# Fitting a helical minibinder to CheW

A phenylalanine sits on a loop of CheW, with several aromatic side chains of a designed minibinder gathered around it. The target is the purine-binding chemotaxis protein CheW from an unclassified Bacillus, and the 77-residue binder meets it mainly through helix 4. All structures and binding effects here are computed and would need experiments to confirm them.

Target sequence: MNSLKYIVFRIGNQDFGVPVSFVISIEKVIDLSDFPQMPKYVKGLTTIRDAVVPVLDMSQILFNRTLETNEDGIIILIDINGSQVGMMVNEAKEILDVPESEVKEIDGLFSQNASYLIGVVRANDTLINLLNPIEMLQNIDGIDEIIEQSRQTVN

Starting binder: GYEEAFERLREALEAGDPDEVYEAMRELYEELIANADPEEVYELFGEFAEESDESGLTPRQQFQVQTYFAQAYVELQ

Predicted complex (target, then binder):
């Protein structure tokens, strides 16, 4: 197999893609619940099909800026080793079939410090940063506690 | 030029204002696309990486800057 499918989404003025194999569904943002000592990168908890899911502000995670959206944000629901996590983004754009040969892997200094950047691909005169969401989230302080908090919250 | 934009990025990172960092990175990207070649982008990122190790930048700050450098590098190839 020489291609993979990515869900393309936008945060700010940059496009990102994650492999479709991680993606459970795309949801609208509805009814977020707060909890004590919630990190700034967490928007809250929500219930999707009987599972309580933490919803993460992807602009906070990637750019240390609160996502510029109101109630129109989109959640890309992903499976991280059996746990469900929502990625809140500005827009979910499309599913892109990316030939492996078209991915520009970034070697040297570019690749040493960001294991979760798979590479960059050009589509429709736009560059898309391809991400491994497991690697990305594993580098976030407190993520394990957030996932545990959602498991202890009964819907 | 892009050296001036890079200096503004350094100032924004020291100030710790996420909006200033975001705007400085966008400006730097535009200057790199307009005025640099791939080797210059690679060398400038190397300089940034050494400085970030010494300055204590967070992983998120480093990733934020890295994505723009990676995009510039690929765009100029």
């Amino acid at each position: 197999m020489n291609s993979l499918k990515y869900i393309v989404f936008r945060i700010g003025n940059q496009d990102f893609g994650v492999p479709v194999s991680f993606v459970i569904s795309i949801e609208k943002v509805i009814d977020l619940s707060d909890f004590p000592q919630m990190p700034k990168y967490v928007k809250g908890l929500t219930t999707i099909r009987d599972a309580v899911v933490p919803v993460l502000d992807m602009s906070q995670i990637l750019f240390n800026r609160t996502l510029e959206t109101n109630e129109d944000g989109i959640i890309i629901l992903i499976d991280i080793n059996g746990s469900q996590v929502g990625m809140m983004v500005n827009e979910a754009k499309e599913i892109l079939d990316v030939p492996e040969s078209e991915v520009k892997e970034i070697d040297g200094l570019f690749s040493q410090n960001a294991s979760y950047l798979i590479g960059v691909v050009r589509a429709n005169d736009t560059l898309i940063n391809l991400l491994n969401p497991i690697e990305m989230l594993q580098n976030i302080d407190g993520i394990d506690e957030i996932i545990e908090q959602s498991r202890q919250t009964v819907n | 030029g892009y050296e001036e934009a890079f200096e503004r990025l350094r100032e924004a990172l020291e100030a710790g204002d996420p909006d200033e960092v975001y705007e400085a990175m966008r400006e730097l990207y535009e200057e790199l696309i307009a005025n640099a070649d791939p080797e210059e982008v690679y060398e400038l990122f190397g300089e940034f990486a050494e400085e970030s190790d010494e300055s204590g930048l967070t992983p998120r700050q480093q990733f934020q800057v890295q994505t723009y450098f990676a995009q510039a590098y690929v765009e100029l190839q």

Each trial changes the best design so far, called the parent.

## Helices 3 and 4

Is the variant with Phe69 to Leu and Glu75 to Ser predicted to bind more strongly?

Result: No, it appears weaker. In the parent, Phe69 rests on the target's loop residue Phe110, and Glu75 forms a salt bridge with target Arg122. The variant cannot be placed reliably, so its contacts are uncertain and neither change can be singled out.

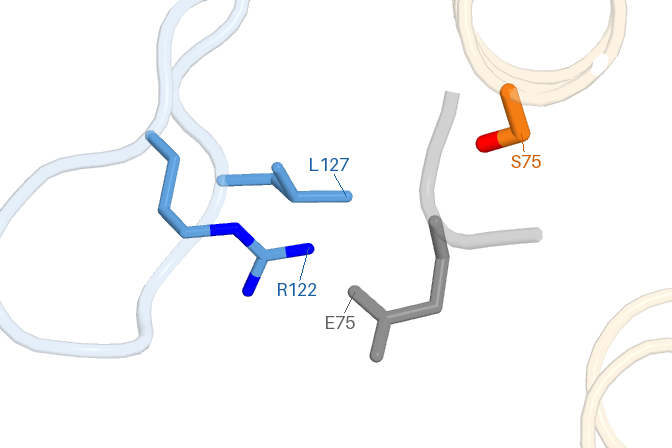
Glu75 to Ser, overlaid on the parent's pose, with the old side chain gray, the new one orange, and target Arg122 and Leu127 blue. Only one of the repeated predictions is pictured each time, with dashes for its possible hydrogen bonds; some don't hold up in repeat predictions, and the text doesn't count them.

Does Phe45 to Met make the modelled binder stick better?

Result: No, predicted binding stays roughly where it was. This helix 3 position keeps target Leu109 and trades Phe110 for Ile106, plausibly an even exchange of hydrophobic contacts. The parent stays.

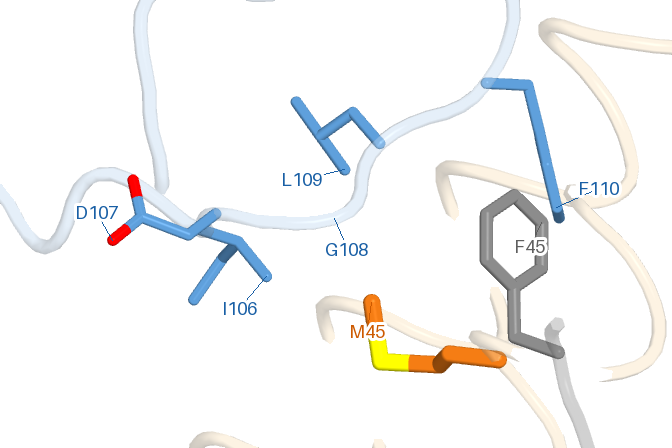
Phe45 to Met beside target Ile106, Leu109 and Phe110.

Would Thr67 to Val make a stronger or weaker candidate?

Result: Neither; it is predicted to be equivalent and is not kept. The two similarly sized side chains only graze target Gln14 and Asn129, suggesting that threonine's hydroxyl adds little.

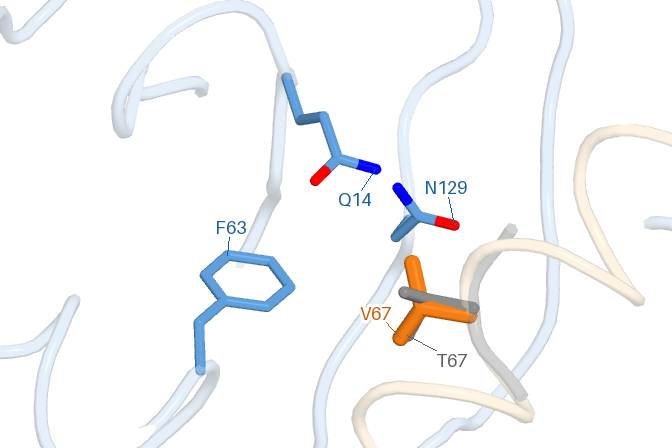
Thr67 to Val near target Gln14, Phe63 and Asn129.

Is the binder worse than its parent after Arg60 to Gln and Ala70 to Leu?

Result: No, it is predicted to bind far better, and both changes are kept. Ala70 touched only target Ile106, whereas leucine also reaches Lys104, Glu105, Gly119 and Val120. Binder position 60 gives up target Ile61 and a hydrogen bond to the backbone of target Gln60, settling against Leu62. Leucine may fill spare room between loop and strand, though the credit cannot be divided.

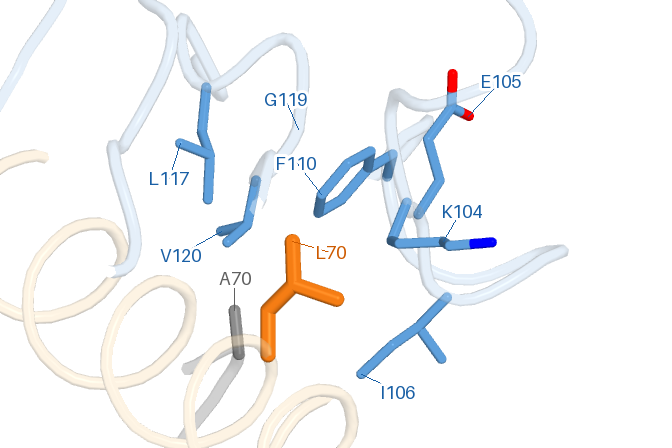
Ala70 to Leu among target Lys104, Glu105, Ile106, Gly119 and Val120.

Is predicted binding preserved, improved or reduced following Thr67 to Ala?

Result: Improved, and the change carries forward. Threonine lay against target Leu117 and Asn129, which alanine only brushes, and binder Gln71 loses a hydrogen bond to target Gln14. Lost contacts do not explain a gain, but a smaller side chain may let helix 4 sit more comfortably.

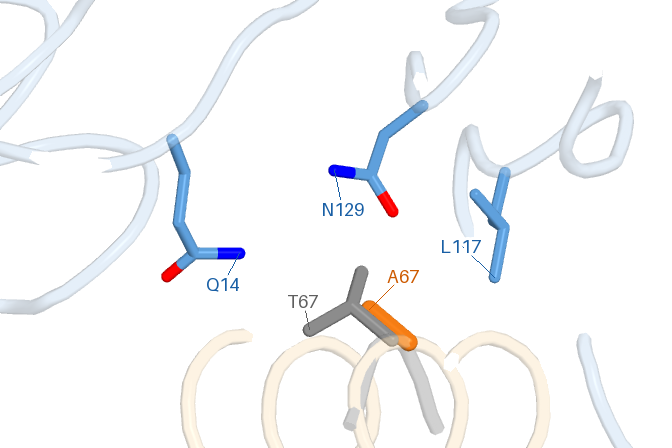
Thr67 to Ala beside target Gln14, Leu117 and Asn129.

Is the variant with Ala67 to Arg and Tyr73 to Trp expected to keep, gain or lose binding?

Result: Likely to lose a great deal. The parent holds Ala67 near target Leu117 and Asn129, and Tyr73 against target Ile106. No trustworthy pose emerges for the variant. A long, charged arginine may crowd the interface, although tryptophan could also be responsible.

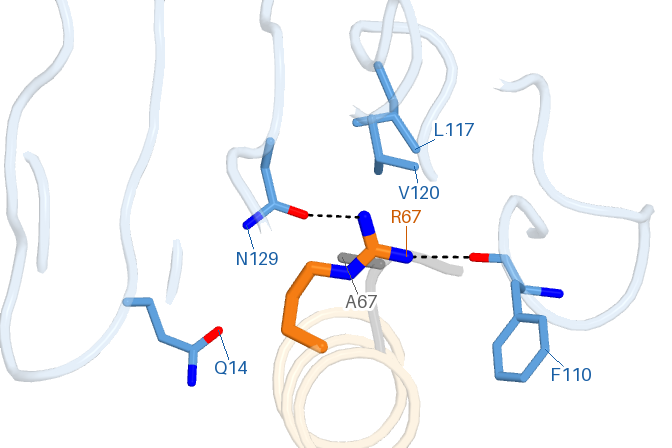
Ala67 to Arg with target Gln14, Leu117, Val120 and Asn129.

Is Phe69 to Leu alone predicted to strengthen binding?

Result: No, it appears much weaker. In this parent the ring only skims target Ile106, and leucine finds no lasting partner. Binder Tyr22 also leaves target Phe63, but these small differences hardly explain so large a drop.

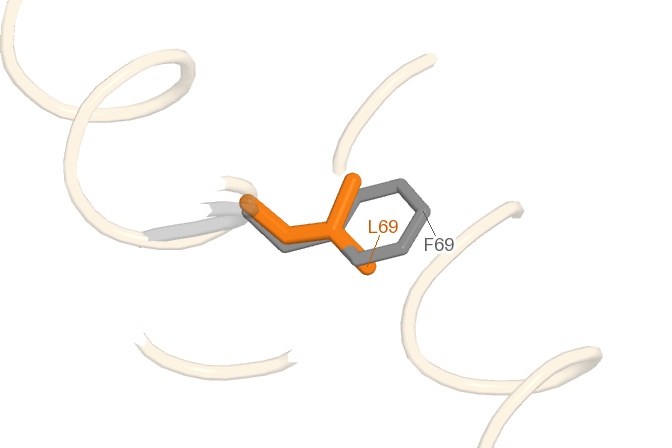
Phe69 to Leu, with no target residue close enough to draw.

## Helices 1 to 3

Does Asp19 to Thr help the binder stick?

Result: No, it makes predicted binding far worse. Asp19, on helix 2, forms a salt bridge with target Arg65, which neutral threonine scarcely reaches. The charge pairing probably anchors this edge of the interface.

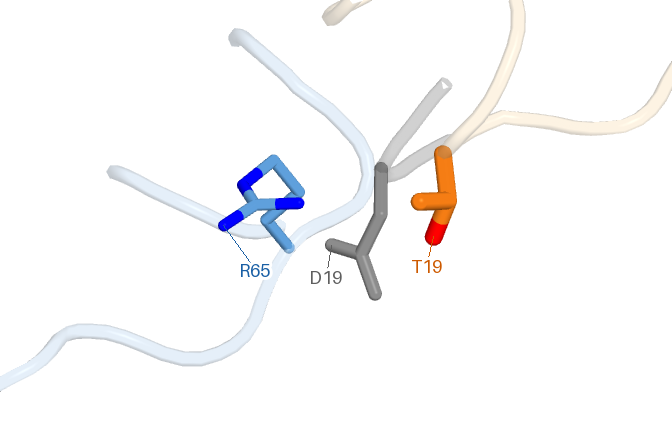
Asp19 to Thr opposite target Arg65.

Would Leu9 to Ala with Gly46 to Ala give a stronger or weaker candidate?

Result: Stronger, by prediction, and both join the parent. Position 9, in helix 1, makes no consistent target contact either way, while position 46 stays at the fringe of target Leu109. The contacts offer no explanation. Alanine favors helices more than glycine does and might steady helix 3, but neither change is tested alone.

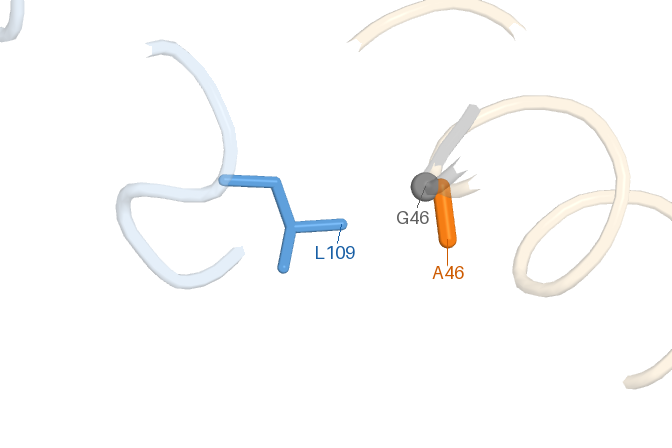
Gly46 to Ala near target Leu109.

## Along the face of helix 4

Is the binder worse after Phe63 to Ile and Gln64 to Trp?

Result: Yes, it is predicted to bind far worse. The binder's Phe63 nestles among target Phe16, Leu62, Phe63, Tyr116, Leu117 and Leu131. Isoleucine picks up Met136 but loses both phenylalanines and Leu117. Trp64 keeps glutamine's contact with target Phe63 and adds a hydrogen bond to Leu62's backbone. A poorly filled pocket may contribute, as may tryptophan's bulk.

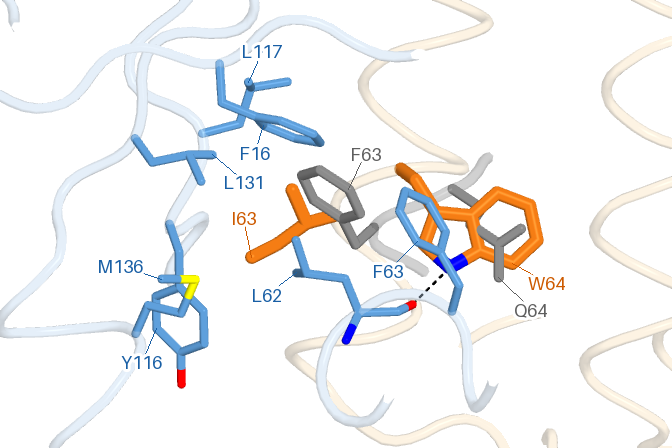
Phe63 to Ile and Gln64 to Trp among target Phe16, Leu62, Phe63, Tyr116 and Met136.

What happens to predicted binding following Gln60 to Val and Tyr73 to Gly?

Result: It is greatly reduced. Valine keeps target Leu62 and Phe63 but swaps Asn64 for Leu117, and glycine loses tyrosine's hold on target Ile106. The binder also docks differently. Both new residues are poorer helix formers, so either could unsettle helix 4.

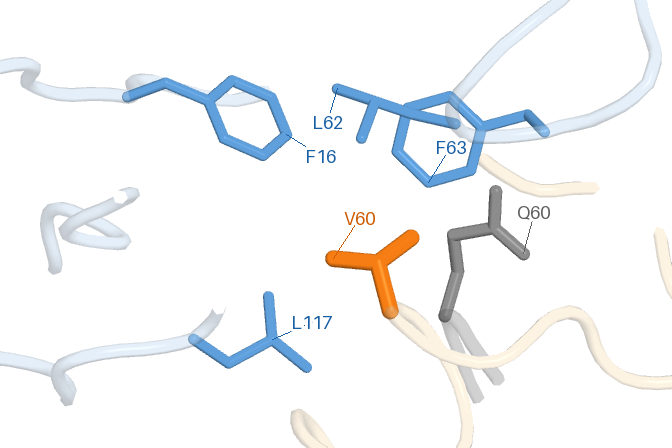
Gln60 to Val near target Leu62, Phe63 and Leu117, with the parent overlaid on the new pose.

Should Tyr73 to Leu be expected to keep, gain or lose binding?

Result: Likely to gain, and this becomes the parent. The side chain moves from target Ile106 to Lys104. Binder Gln66 takes up Ile106, Phe69 meets target Leu109, and Gln60 hydrogen-bonds to target Ile61's backbone, while some other contacts lapse. Leucine may suit both the helix and lysine's hydrocarbon stem.

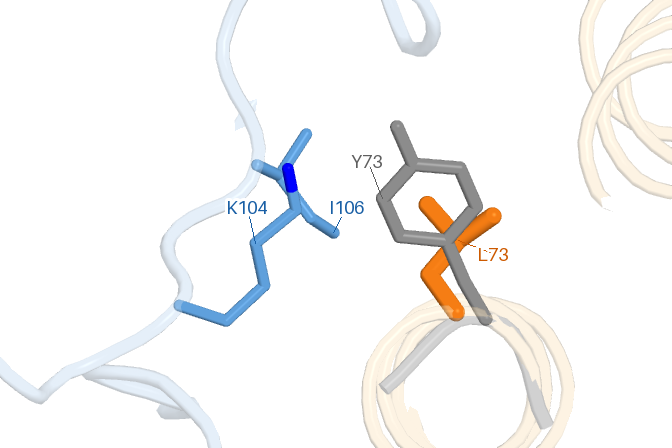
Tyr73 to Leu beside target Lys104 and Ile106.

## Around the target's Gln14 and Phe63

Is the Tyr68 to Thr variant predicted to bind more strongly?

Result: No, it appears comparable, so tyrosine stays. Threonine loses the hydrogen bond to target Gln14 and makes no stable contact. Binder Arg26 and Tyr29 now touch target Gln14 and Leu127 respectively, perhaps compensating.

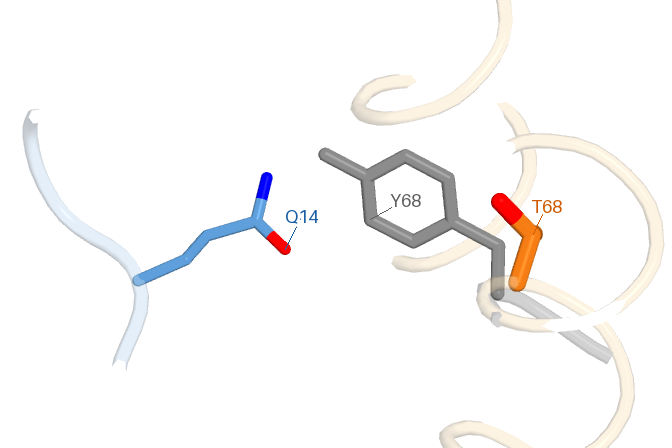
Tyr68 to Thr near target Gln14.

Does Tyr22 to Gln improve the binder's grip?

Result: No, predicted binding gets worse. Tyrosine lies across target Phe63 and Arg65. Glutamine hydrogen-bonds to Arg65 but leaves Phe63, and binder Tyr68 loses its bond to target Gln14. The ring's broad surface seems worth more than the new polar contact.

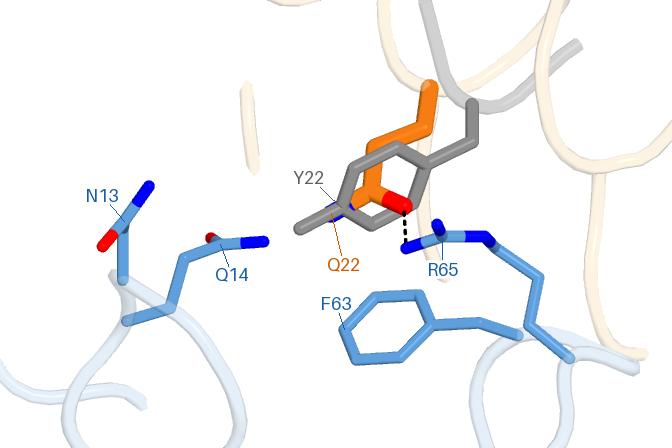
Tyr22 to Gln with target Asn13, Gln14, Phe63 and Arg65.

Would changing the binder's Phe63 to Thr make it stronger or weaker?

Result: Weaker, the prediction suggests. Threonine hydrogen-bonds to target Ser115 and the backbone of Tyr116, but of the ring's packing partners it retains only Tyr116. Small polar groups apparently cannot replace a ring in this hydrophobic pocket.

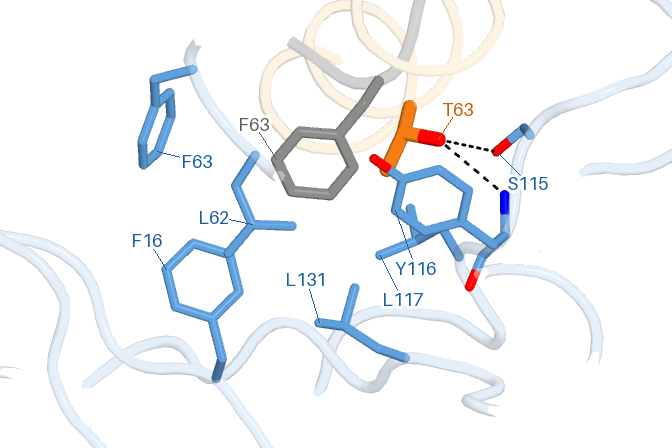
Phe63 to Thr among target Phe16, Leu62, Ser115, Tyr116 and Leu131.

Does the binder fall behind its parent after Tyr22 to Trp and Gln71 to Phe?

Result: Yes, its computed binding is far worse. Trp22 keeps target Phe63 and Arg65. Phe71 still touches target Val120 and Leu127 but cannot make glutamine's hydrogen bonds to Gln14 and Asn129, and binder Phe63 loses part of its pocket. Missing polar bonds or added bulk at either position could be the cause.

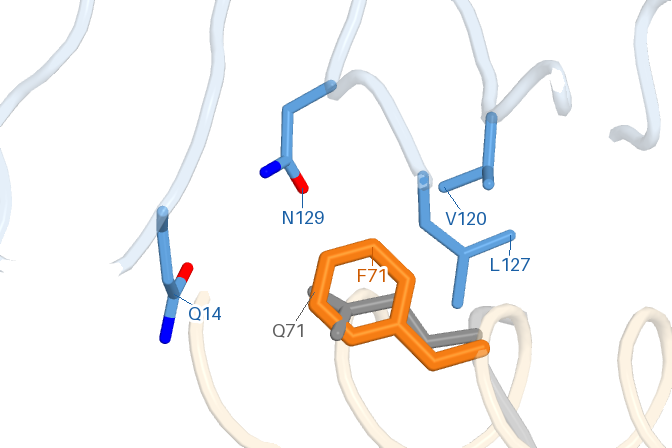
Gln71 to Phe beside target Gln14, Val120, Leu127 and Asn129.

Is modelled binding preserved, improved or reduced following Tyr68 to Ile?

Result: Sharply reduced. The hydrogen bond to target Gln14 disappears, and isoleucine meets target Phe110 in a shifted pose. Threonine lost the same bond without harm, so the shift is the likelier explanation.

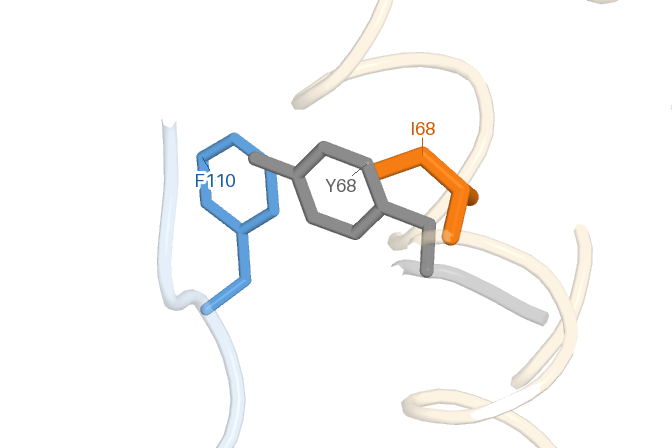
Tyr68 to Ile near target Phe110, with the parent overlaid on the new pose.

## What CheW wants from a binder

The best design carries Leu9 to Ala, Gly46 to Ala, Arg60 to Gln, Thr67 to Ala, Ala70 to Leu and Tyr73 to Leu. It is predicted to bind far better than the start, with a confidently modelled interface.

Final binder: GYEEAFERAREALEAGDPDEVYEAMRELYEELIANADPEEVYELFAEFAEESDESGLTPQQQFQVQAYFLQALVELQ

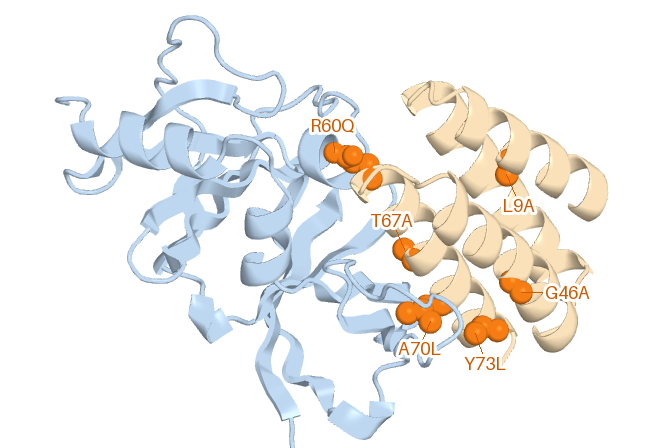
The final complex, with the target pale blue, the binder pale orange and side chains that differ from the start as orange spheres.

The predictions favor an interface built on binder helix 4: aromatic Phe63 in the hydrophobic pocket, Phe69 beside target Leu109 and Phe110, a small alanine at 67, and leucine at 73. Leu70 and Gln60 are favored as a pair, while Gln71 supplies hydrogen bonds and Glu75 pairs with target Arg122. On helix 2, they favor acidic Asp19 and aromatic Tyr22 against target Arg65.

They argue against neutralizing Asp19, replacing the rings at 22, 63 or 69 with smaller side chains, and placing isoleucine at 68. Bulky residues at 64, 67, 71 or 73, and glycine at 73, also deserve caution, though each is tested only alongside another change.